# Antibody substitutions against ribosomal protein uL29

The target was large ribosomal subunit protein uL29: MSKIKAADLKELSVEQLEAKLLEAEEESFRLRFRSATEAIDNPTQFRTLRRNVARIKTVLGQKK

The starting antibody Fv, numbered sequentially along each chain, was: VH: QVQLVQSGAEVKKPGASVKVSCKASGFTFTDYFMHWVRQAPGQRLEWMGWIDLELDLTIYDAKFQGRVTITRDTSASTAYMELSSLRSEDTAVYYCARSDIPDEGIDVWGQGTLVTVSS VL: DIVMTQSPDSLAVSLGERATINCKSSQSLFYSVFGTNDLAWYQQKPGQPPKLLIYWASTRASGVPDRFSGSGSGTDFTLTISSLQAEDVAVYYCKQDRSGSTFGGGTKVEIK

Here is the predicted structure of the unmutated complex.
Amino acid sequence: MSKIKAADLKELSVEQLEAKLLEAEEESFRLRFRSATEAIDNPTQFRTLRRNVARIKTVLGQKK
Amino acid sequence: QVQLVQSGAEVKKPGASVKVSCKASGFTFTDYFMHWVRQAPGQRLEWMGWIDLELDLTIYDAKFQGRVTITRDTSASTAYMELSSLRSEDTAVYYCARSDIPDEGIDVWGQGTLVTVSS
Amino acid sequence: DIVMTQSPDSLAVSLGERATINCKSSQSLFYSVFGTNDLAWYQQKPGQPPKLLIYWASTRASGVPDRFSGSGSGTDFTLTISSLQAEDVAVYYCKQDRSGSTFGGGTKVEIK
């Protein structure tokens, strides 16, 4: 997941934010699987993903 | 050296507001989340909320929702916490503290700011 | 709302002996998206801010001595100090990060 701006997140619907959260879950699986099978550690991508998930969940909470 | 330096102790009357500052140095300010945590005398630590210092996105614990406002000034590398409608039970030491990832744990803490609320 | 319960409230341990602190949450702290248990441990000495020891239940923070270790999953977690040193006299707190954050009530560790 690329960098996310707050304005972009706040403009999204609950459904669009839930879709982004699901996309993040899929990306987490890909990173964990790649780390386990390719012996490649992606700490920067893991960090970015966890930060973005926290941001998405925060905006979702504000809309619900 | 990574450092968070908070503003000095405050004495307030019930019903007033307090604004505590937290100046950061030794790191890229906008790379982090800033938390505010308080501790009343002899009591457990109590998380109040955090701010995404890059996006200016905030979340507050339900206990403080409506009374707390967390802000930042990126040009001054400074975060702020304002608590309104103060009561005697708001007497506590207030800490700012940073984290890289909000659910990773809080790694650097300010020295704390004592806020005393008394009539 | 996740309730965090620590036990014991206080603990006296001889120098060089093992100290064990327990933390229980009212809900699972496991986050399947990342495969982590979102629990942290902190040390606080009188007049000082807390210091992070452990995050994600078992990951030692940078600069924390090897004698500190965390274990557990789901709702039951443990902080172990394998060989208590004089500088380890403090109050220890667990904190959940699965839904906002909530600290436990603390465990005071003293030298016996």

All structures and binding effects here were predicted by computation, and none was measured.

## Round 1: heavy L55F

With heavy L55F, predicted binding was stronger. In CDR-H2, the leucine had lain against target K5, A6 and R55. Phenylalanine kept those contacts, reached target I4 and L9, and made a backbone hydrogen bond to target K10, while heavy I59 settled against target T58. The larger ring probably covered more of this partly hydrophobic patch. The substitution was carried forward.

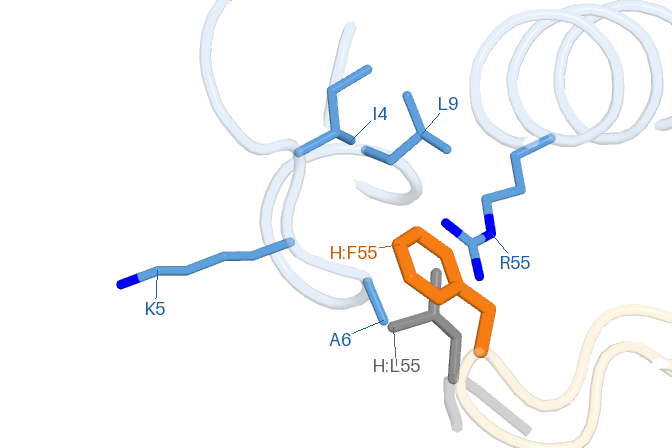
Heavy L55F with target I4, K5, A6, L9 and R55; close-ups show the old side chain in gray, the new one in orange and target residues in blue. Each close-up shows one of several predicted models, with close polar atoms joined by dashes; the text follows the consensus of the predictions, so the two can differ.

## Round 2: heavy D31W/light R98L

Heavy D31W/light R98L ranked worse than the best design so far. In CDR-H1, tryptophan preserved the backbone hydrogen bonds to target R47 and R51 but removed a negative charge near them. In CDR-L3, leucine traded a like-charge approach to target K57 for a backbone hydrogen bond. Light Y31 gained packing on target V53 but lost its bond to K57, and light T36 and D38 let go of target R50. Neither substitution could be blamed separately.

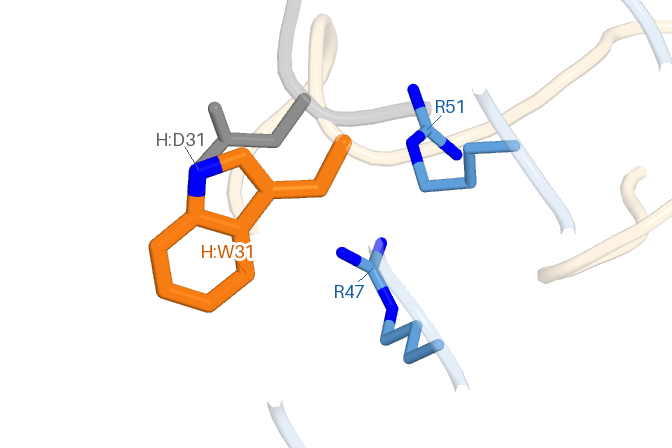
Heavy D31W with target R47 and R51.

## Round 3: heavy E54D

Heavy E54D left predicted binding essentially unchanged. The CDR-H2 glutamate had formed a salt bridge with target R55, which the shorter aspartate only grazed. That bridge seemed dispensable, perhaps because heavy D52 also paired with the same arginine.

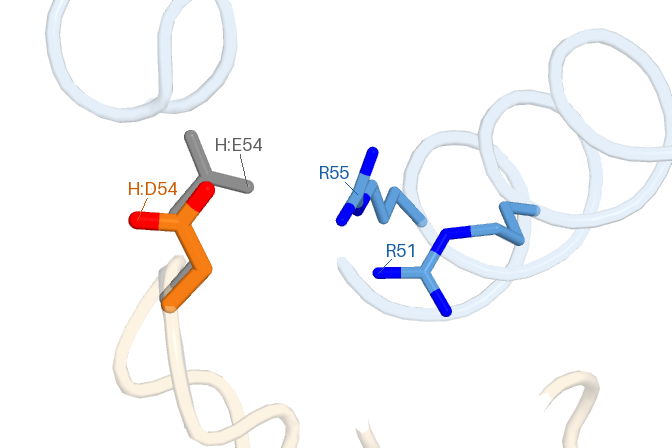
Heavy E54D with target R51 and R55.

## Round 4: heavy E54D/light F30Y

Heavy E54D/light F30Y ranked about level with the best design so far. The aspartate again fell short of a bridge to target R55. In CDR-L1, light F30 had made no lasting contact, and tyrosine merely brushed target R32, apparently too little to matter.

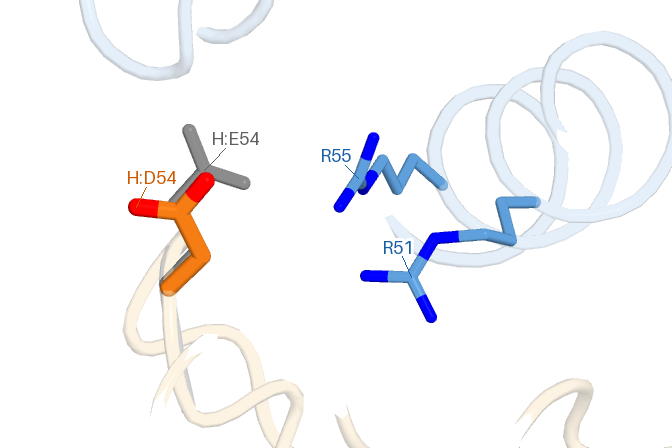
Heavy E54D with target R51 and R55.

## Round 5: heavy D52P/light T36P

Predicted binding was far weaker with heavy D52P/light T36P. Heavy position 52 exchanged its salt bridge to target R55 for packing on target T58, and light position 36, in CDR-L1, lost its hydrogen bond to target R50. The antibody shifted: heavy F33 moved from target R51 to A54, and heavy F55 left target I4 and K5. New contacts from heavy W50 and L57 did not compensate. Proline restricts the backbone as well as removing a polar side chain, so either loop may have been distorted.

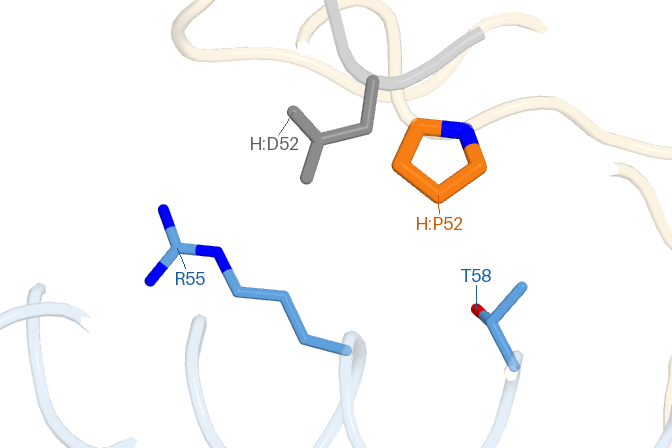
Heavy D52P with target R55 and T58.

## Round 6: heavy E54D/light S32P

Heavy E54D/light S32P made no clear difference to predicted binding. The bridge from heavy position 54 to target R55 faded as before. In CDR-L1, proline retained the serine's backbone hydrogen bond to target R32, suggesting that the hydroxyl was unnecessary.

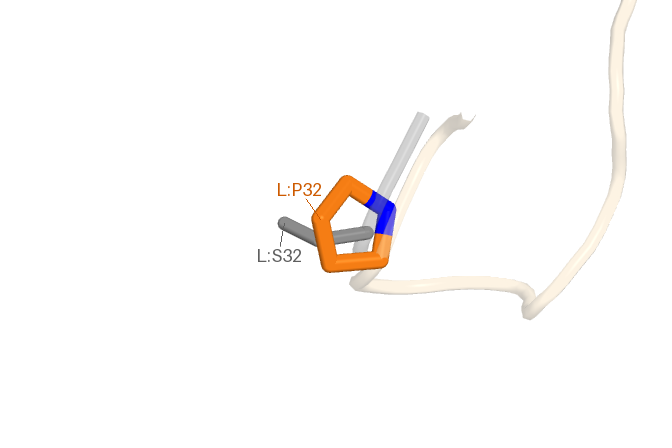
Close-up of light S32P, with no target residue near enough to be drawn.

## Round 7: heavy D103S

Heavy D103S reduced predicted binding. This CDR-H3 aspartate had formed a salt bridge with target R50, whereas the neutral serine scarcely reached it. Light T36 and D38 also lost their polar contacts with that arginine. Removing the acid probably left its positive charge poorly compensated.

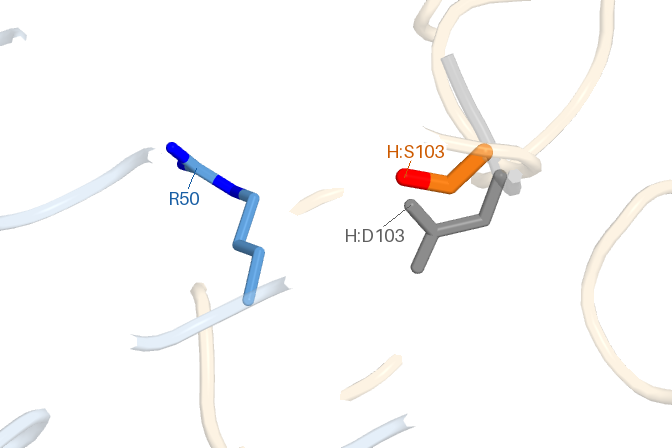
Heavy D103S with target R50.

## Round 8: light S32P/S99R

The ranking hardly moved with light S32P/S99R. Proline again kept the backbone bond to target R32, although light V33 lost its own to target S28. At light position 99, in CDR-L3, neither serine nor arginine engaged the target consistently, which may explain why the extra positive charge was tolerated.

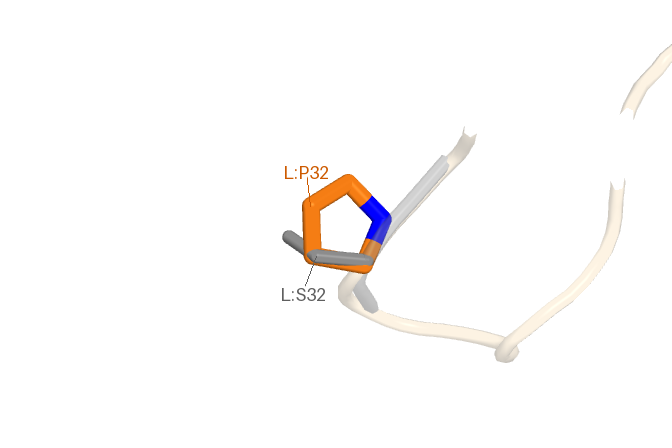
Close-up of light S32P, with no target residue within drawing range.

## Round 9: heavy T58F/I101V

For heavy T58F/I101V, predicted binding stayed about the same. At heavy position 58, in CDR-H2, phenylalanine skimmed target T58 and Q62 just as threonine had. In CDR-H3, valine gave up the isoleucine's packing on target R47 but still lay against target R50. The full bulk of isoleucine did not appear necessary.

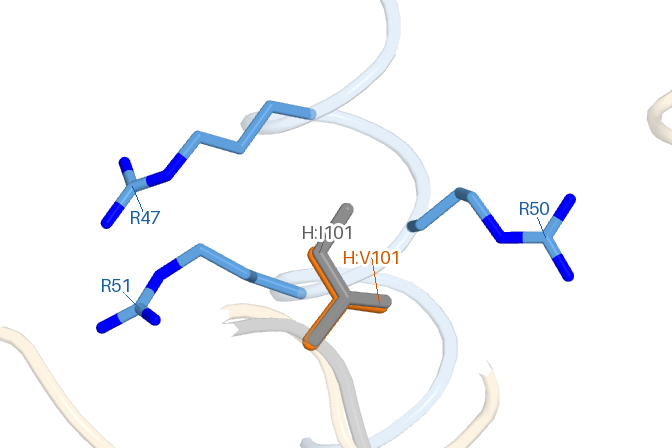
Heavy I101V with target R47, R50 and R51.

## Round 10: heavy I59V/D103F

Heavy I59V/D103F was expected to hurt binding. Valine preserved the CDR-H2 contact with target T58, while phenylalanine replaced the salt bridge to target R50 with packing on target A54. Given round 7, the missing acid was the likelier cause, though I59V was never tried alone.

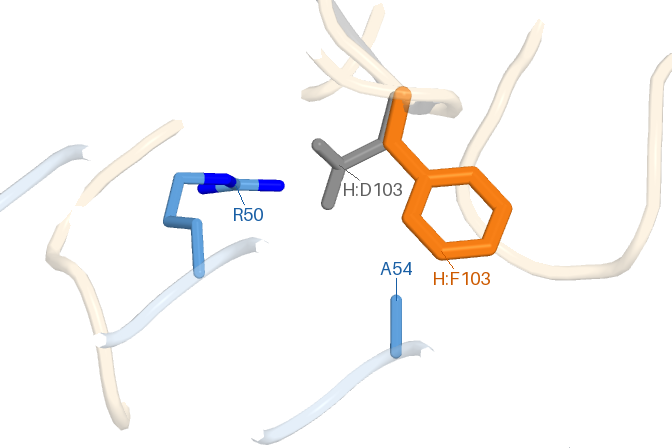
Heavy D103F with target R50 and A54.

## Round 11: heavy T58K

Heavy T58K had no appreciable effect on predicted binding. Like threonine, lysine made only glancing contact with target T58 and Q62, and neighboring heavy L57 lost its packing on target K10. With both an aromatic and a basic residue tolerated, this position seemed peripheral.

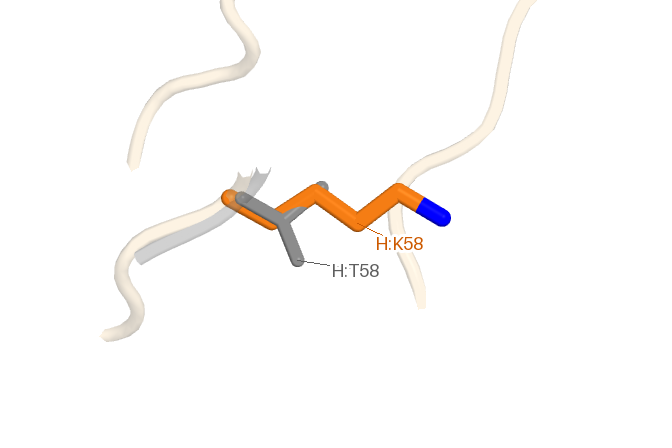
Close-up of heavy T58K, with no target residue near enough to be drawn.

## Round 12: heavy E54D/F55L

Heavy E54D/F55L ranked worse. The aspartate paired with target K3 instead of R55. Leucine held target A6 and R55 but lost I4, K5, L9 and the backbone bond to K10, which heavy L57 also stopped contacting. Since E54D alone had been neutral, losing the ring was the probable cause.

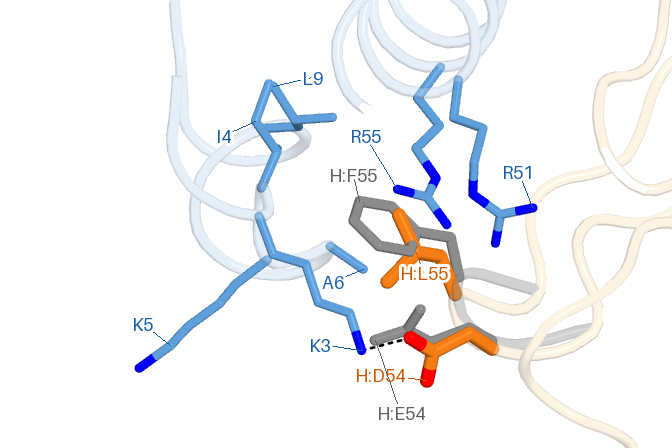
Heavy E54D/F55L with target K3, I4, K5, A6, L9, R51 and R55.

## Round 13: heavy Y32Q/I101S

Predicted binding improved with heavy Y32Q/I101S. In CDR-H1, tyrosine had brushed target R51, and glutamine brushed both R47 and R51. Serine lost the isoleucine's packing on target R47 and R50, touching R50 and R51 only lightly.

Nearby, heavy D31 gained salt bridges to target R47 and R51, although heavy D100 lost its bridge to R51 and light T36 and D38 released target R50. Smaller, polar side chains may have let the arginines reach heavy D31, but neither substitution was isolated. Both joined L55F in the best design so far.

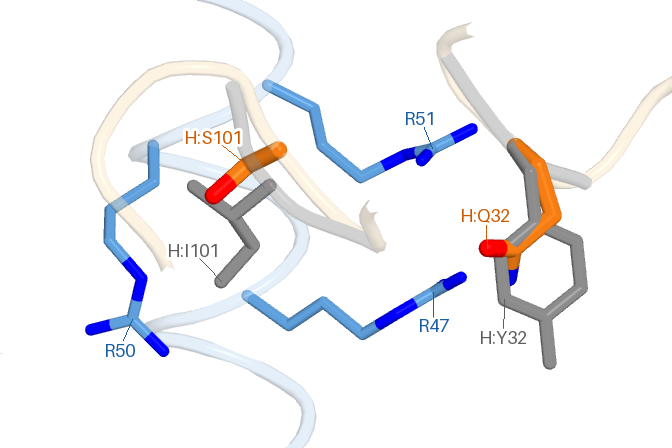
Heavy Y32Q/I101S with target R47, R50 and R51.

## Round 14: heavy E54S/F55L

With heavy E54S/F55L, predicted binding was weaker. Serine could not maintain the salt bridge to target R55. Leucine kept target K5, A6 and R55 but lost I4, L9 and the bond to K10, and light Y31 swapped its bond to target K57 for packing on V53. This again suggested that the ring mattered, although losing the acid could have contributed.

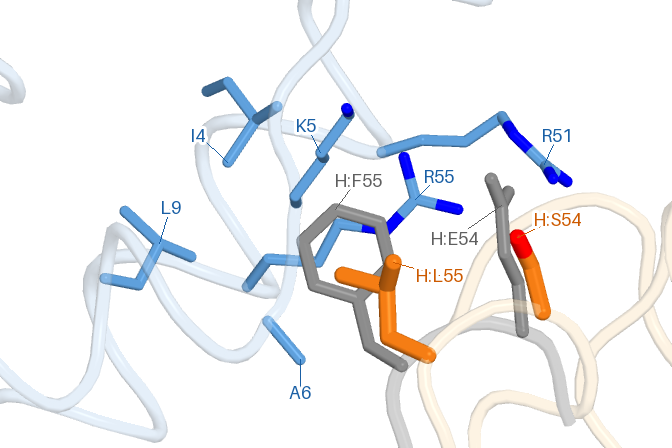
Heavy E54S/F55L with target I4, K5, A6, L9, R51 and R55.

## Round 15: light Y31D/F34Y

Light Y31D/F34Y, both in CDR-L1, ranked below the best design so far. Light Y31 had hydrogen-bonded to target K57; aspartate, despite its complementary charge, made no stable contact, probably being too short. Tyrosine at light position 34 still covered target L49, R50 and V53 but lost S28. Light V33 gained a backbone bond to target R32, while heavy F55 lost its bond to target K10. Either substitution could have been responsible.

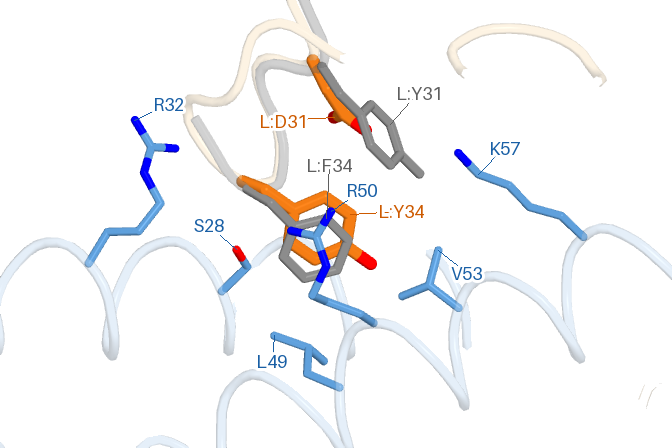
Light Y31D/F34Y with target S28, R32, L49, R50, V53 and K57.

## Round 16: heavy D52E/light S32N

Predicted binding was little changed by heavy D52E/light S32N. The longer glutamate kept the packing and salt bridge with target R55 and added a bridge to R51, while heavy F33 picked up target A54. Asparagine preserved the backbone bond to target R32. The contacts did not explain why these additions brought no gain.

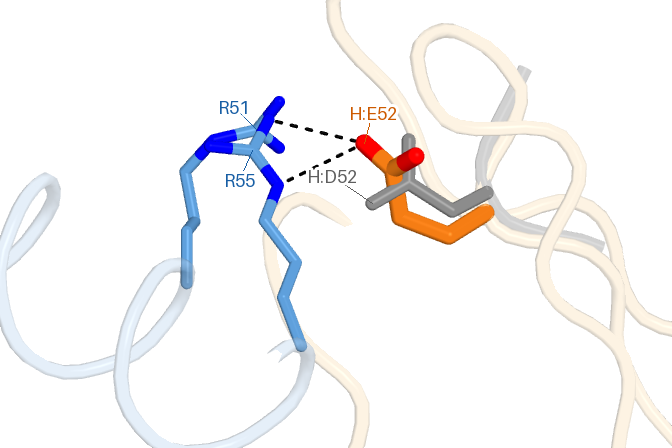
Heavy D52E with target R51 and R55.

## Round 17: heavy L53P/E104D

Heavy L53P/E104D was expected to help binding. Neither leucine nor proline at heavy position 53, in CDR-H2, had a persistent target contact. In CDR-H3, glutamate had only grazed target R50, but aspartate formed a salt bridge with it, and heavy S101 now packed against it too. The shorter acid may have been better placed, though proline might also have helped by stiffening its loop. Both were kept.

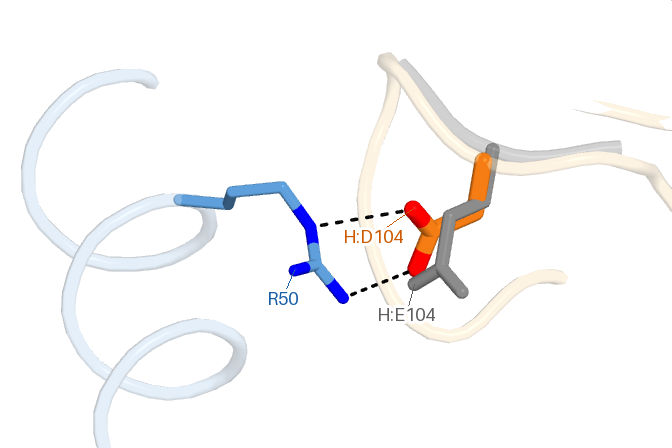
Heavy E104D with target R50.

## Round 18: light F30Y/S32P

Light F30Y/S32P ranked about the same as the best design so far and was not kept. Tyrosine added a faint contact with target R32, and proline retained the backbone bond to it. As before, these side chains seemed to matter little.

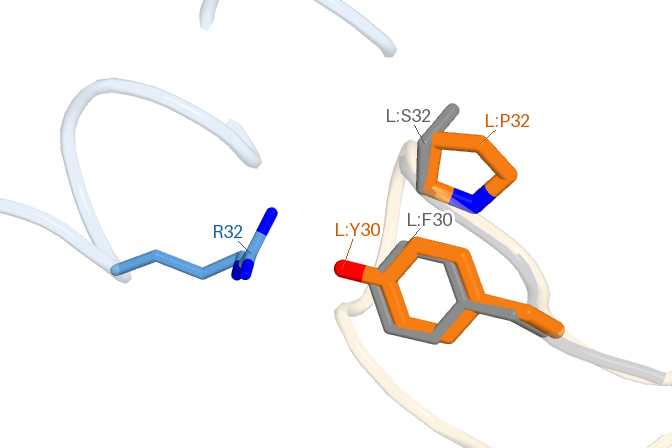
Light F30Y/S32P with target R32.

## The resulting design

The best design overall came from round 17 and carried heavy Y32Q/L53P/L55F/I101S/E104D, with the light chain unchanged. It ranked far better than the start, and its interface was predicted with confidence.

Its sequence was: VH: QVQLVQSGAEVKKPGASVKVSCKASGFTFTDQFMHWVRQAPGQRLEWMGWIDPEFDLTIYDAKFQGRVTITRDTSASTAYMELSSLRSEDTAVYYCARSDSPDDGIDVWGQGTLVTVSS VL: DIVMTQSPDSLAVSLGERATINCKSSQSLFYSVFGTNDLAWYQQKPGQPPKLLIYWASTRASGVPDRFSGSGSGTDFTLTISSLQAEDVAVYYCKQDRSGSTFGGGTKVEIK

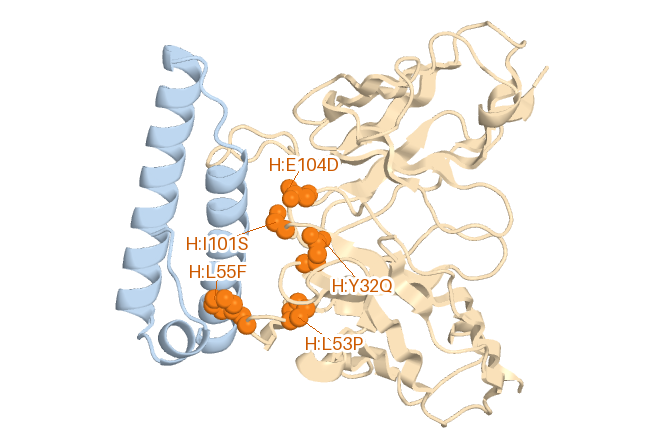
The final complex, with the target in pale blue, the antibody in pale orange and side chains that differ from the start as orange spheres.

## What the predictions favored

The predictions favored well-placed acids along the target's arginine-rich helix: heavy D31 against target R47 and R51, heavy D100 against R47, heavy D52 or a glutamate there against R55, and a CDR-H3 aspartate against R50. Heavy D103 initially filled that role, and heavy D104 did so in the final model. Smaller polar residues at heavy positions 32 and 101 were favored as a pair.

Among the nonpolar contacts, the clearest preference was for phenylalanine over leucine at heavy position 55, covering target I4, K5, A6, L9 and R55. Heavy W50, L57 and I59 surrounded target T58, light F34 covered target L49, R50 and V53, and light Y31 reached target K57, though these were not tested individually.

The predictions argued against shrinking heavy F55, neutralizing heavy D103 while it held target R50, replacing light Y31 and F34 as in round 15, combining heavy D31W with light R98L, and especially placing prolines at both heavy position 52 and light position 36. Heavy position 58 and light positions 30, 32 and 99 tolerated the changes tried, as did heavy position 54 with aspartate, but offered no predicted gain.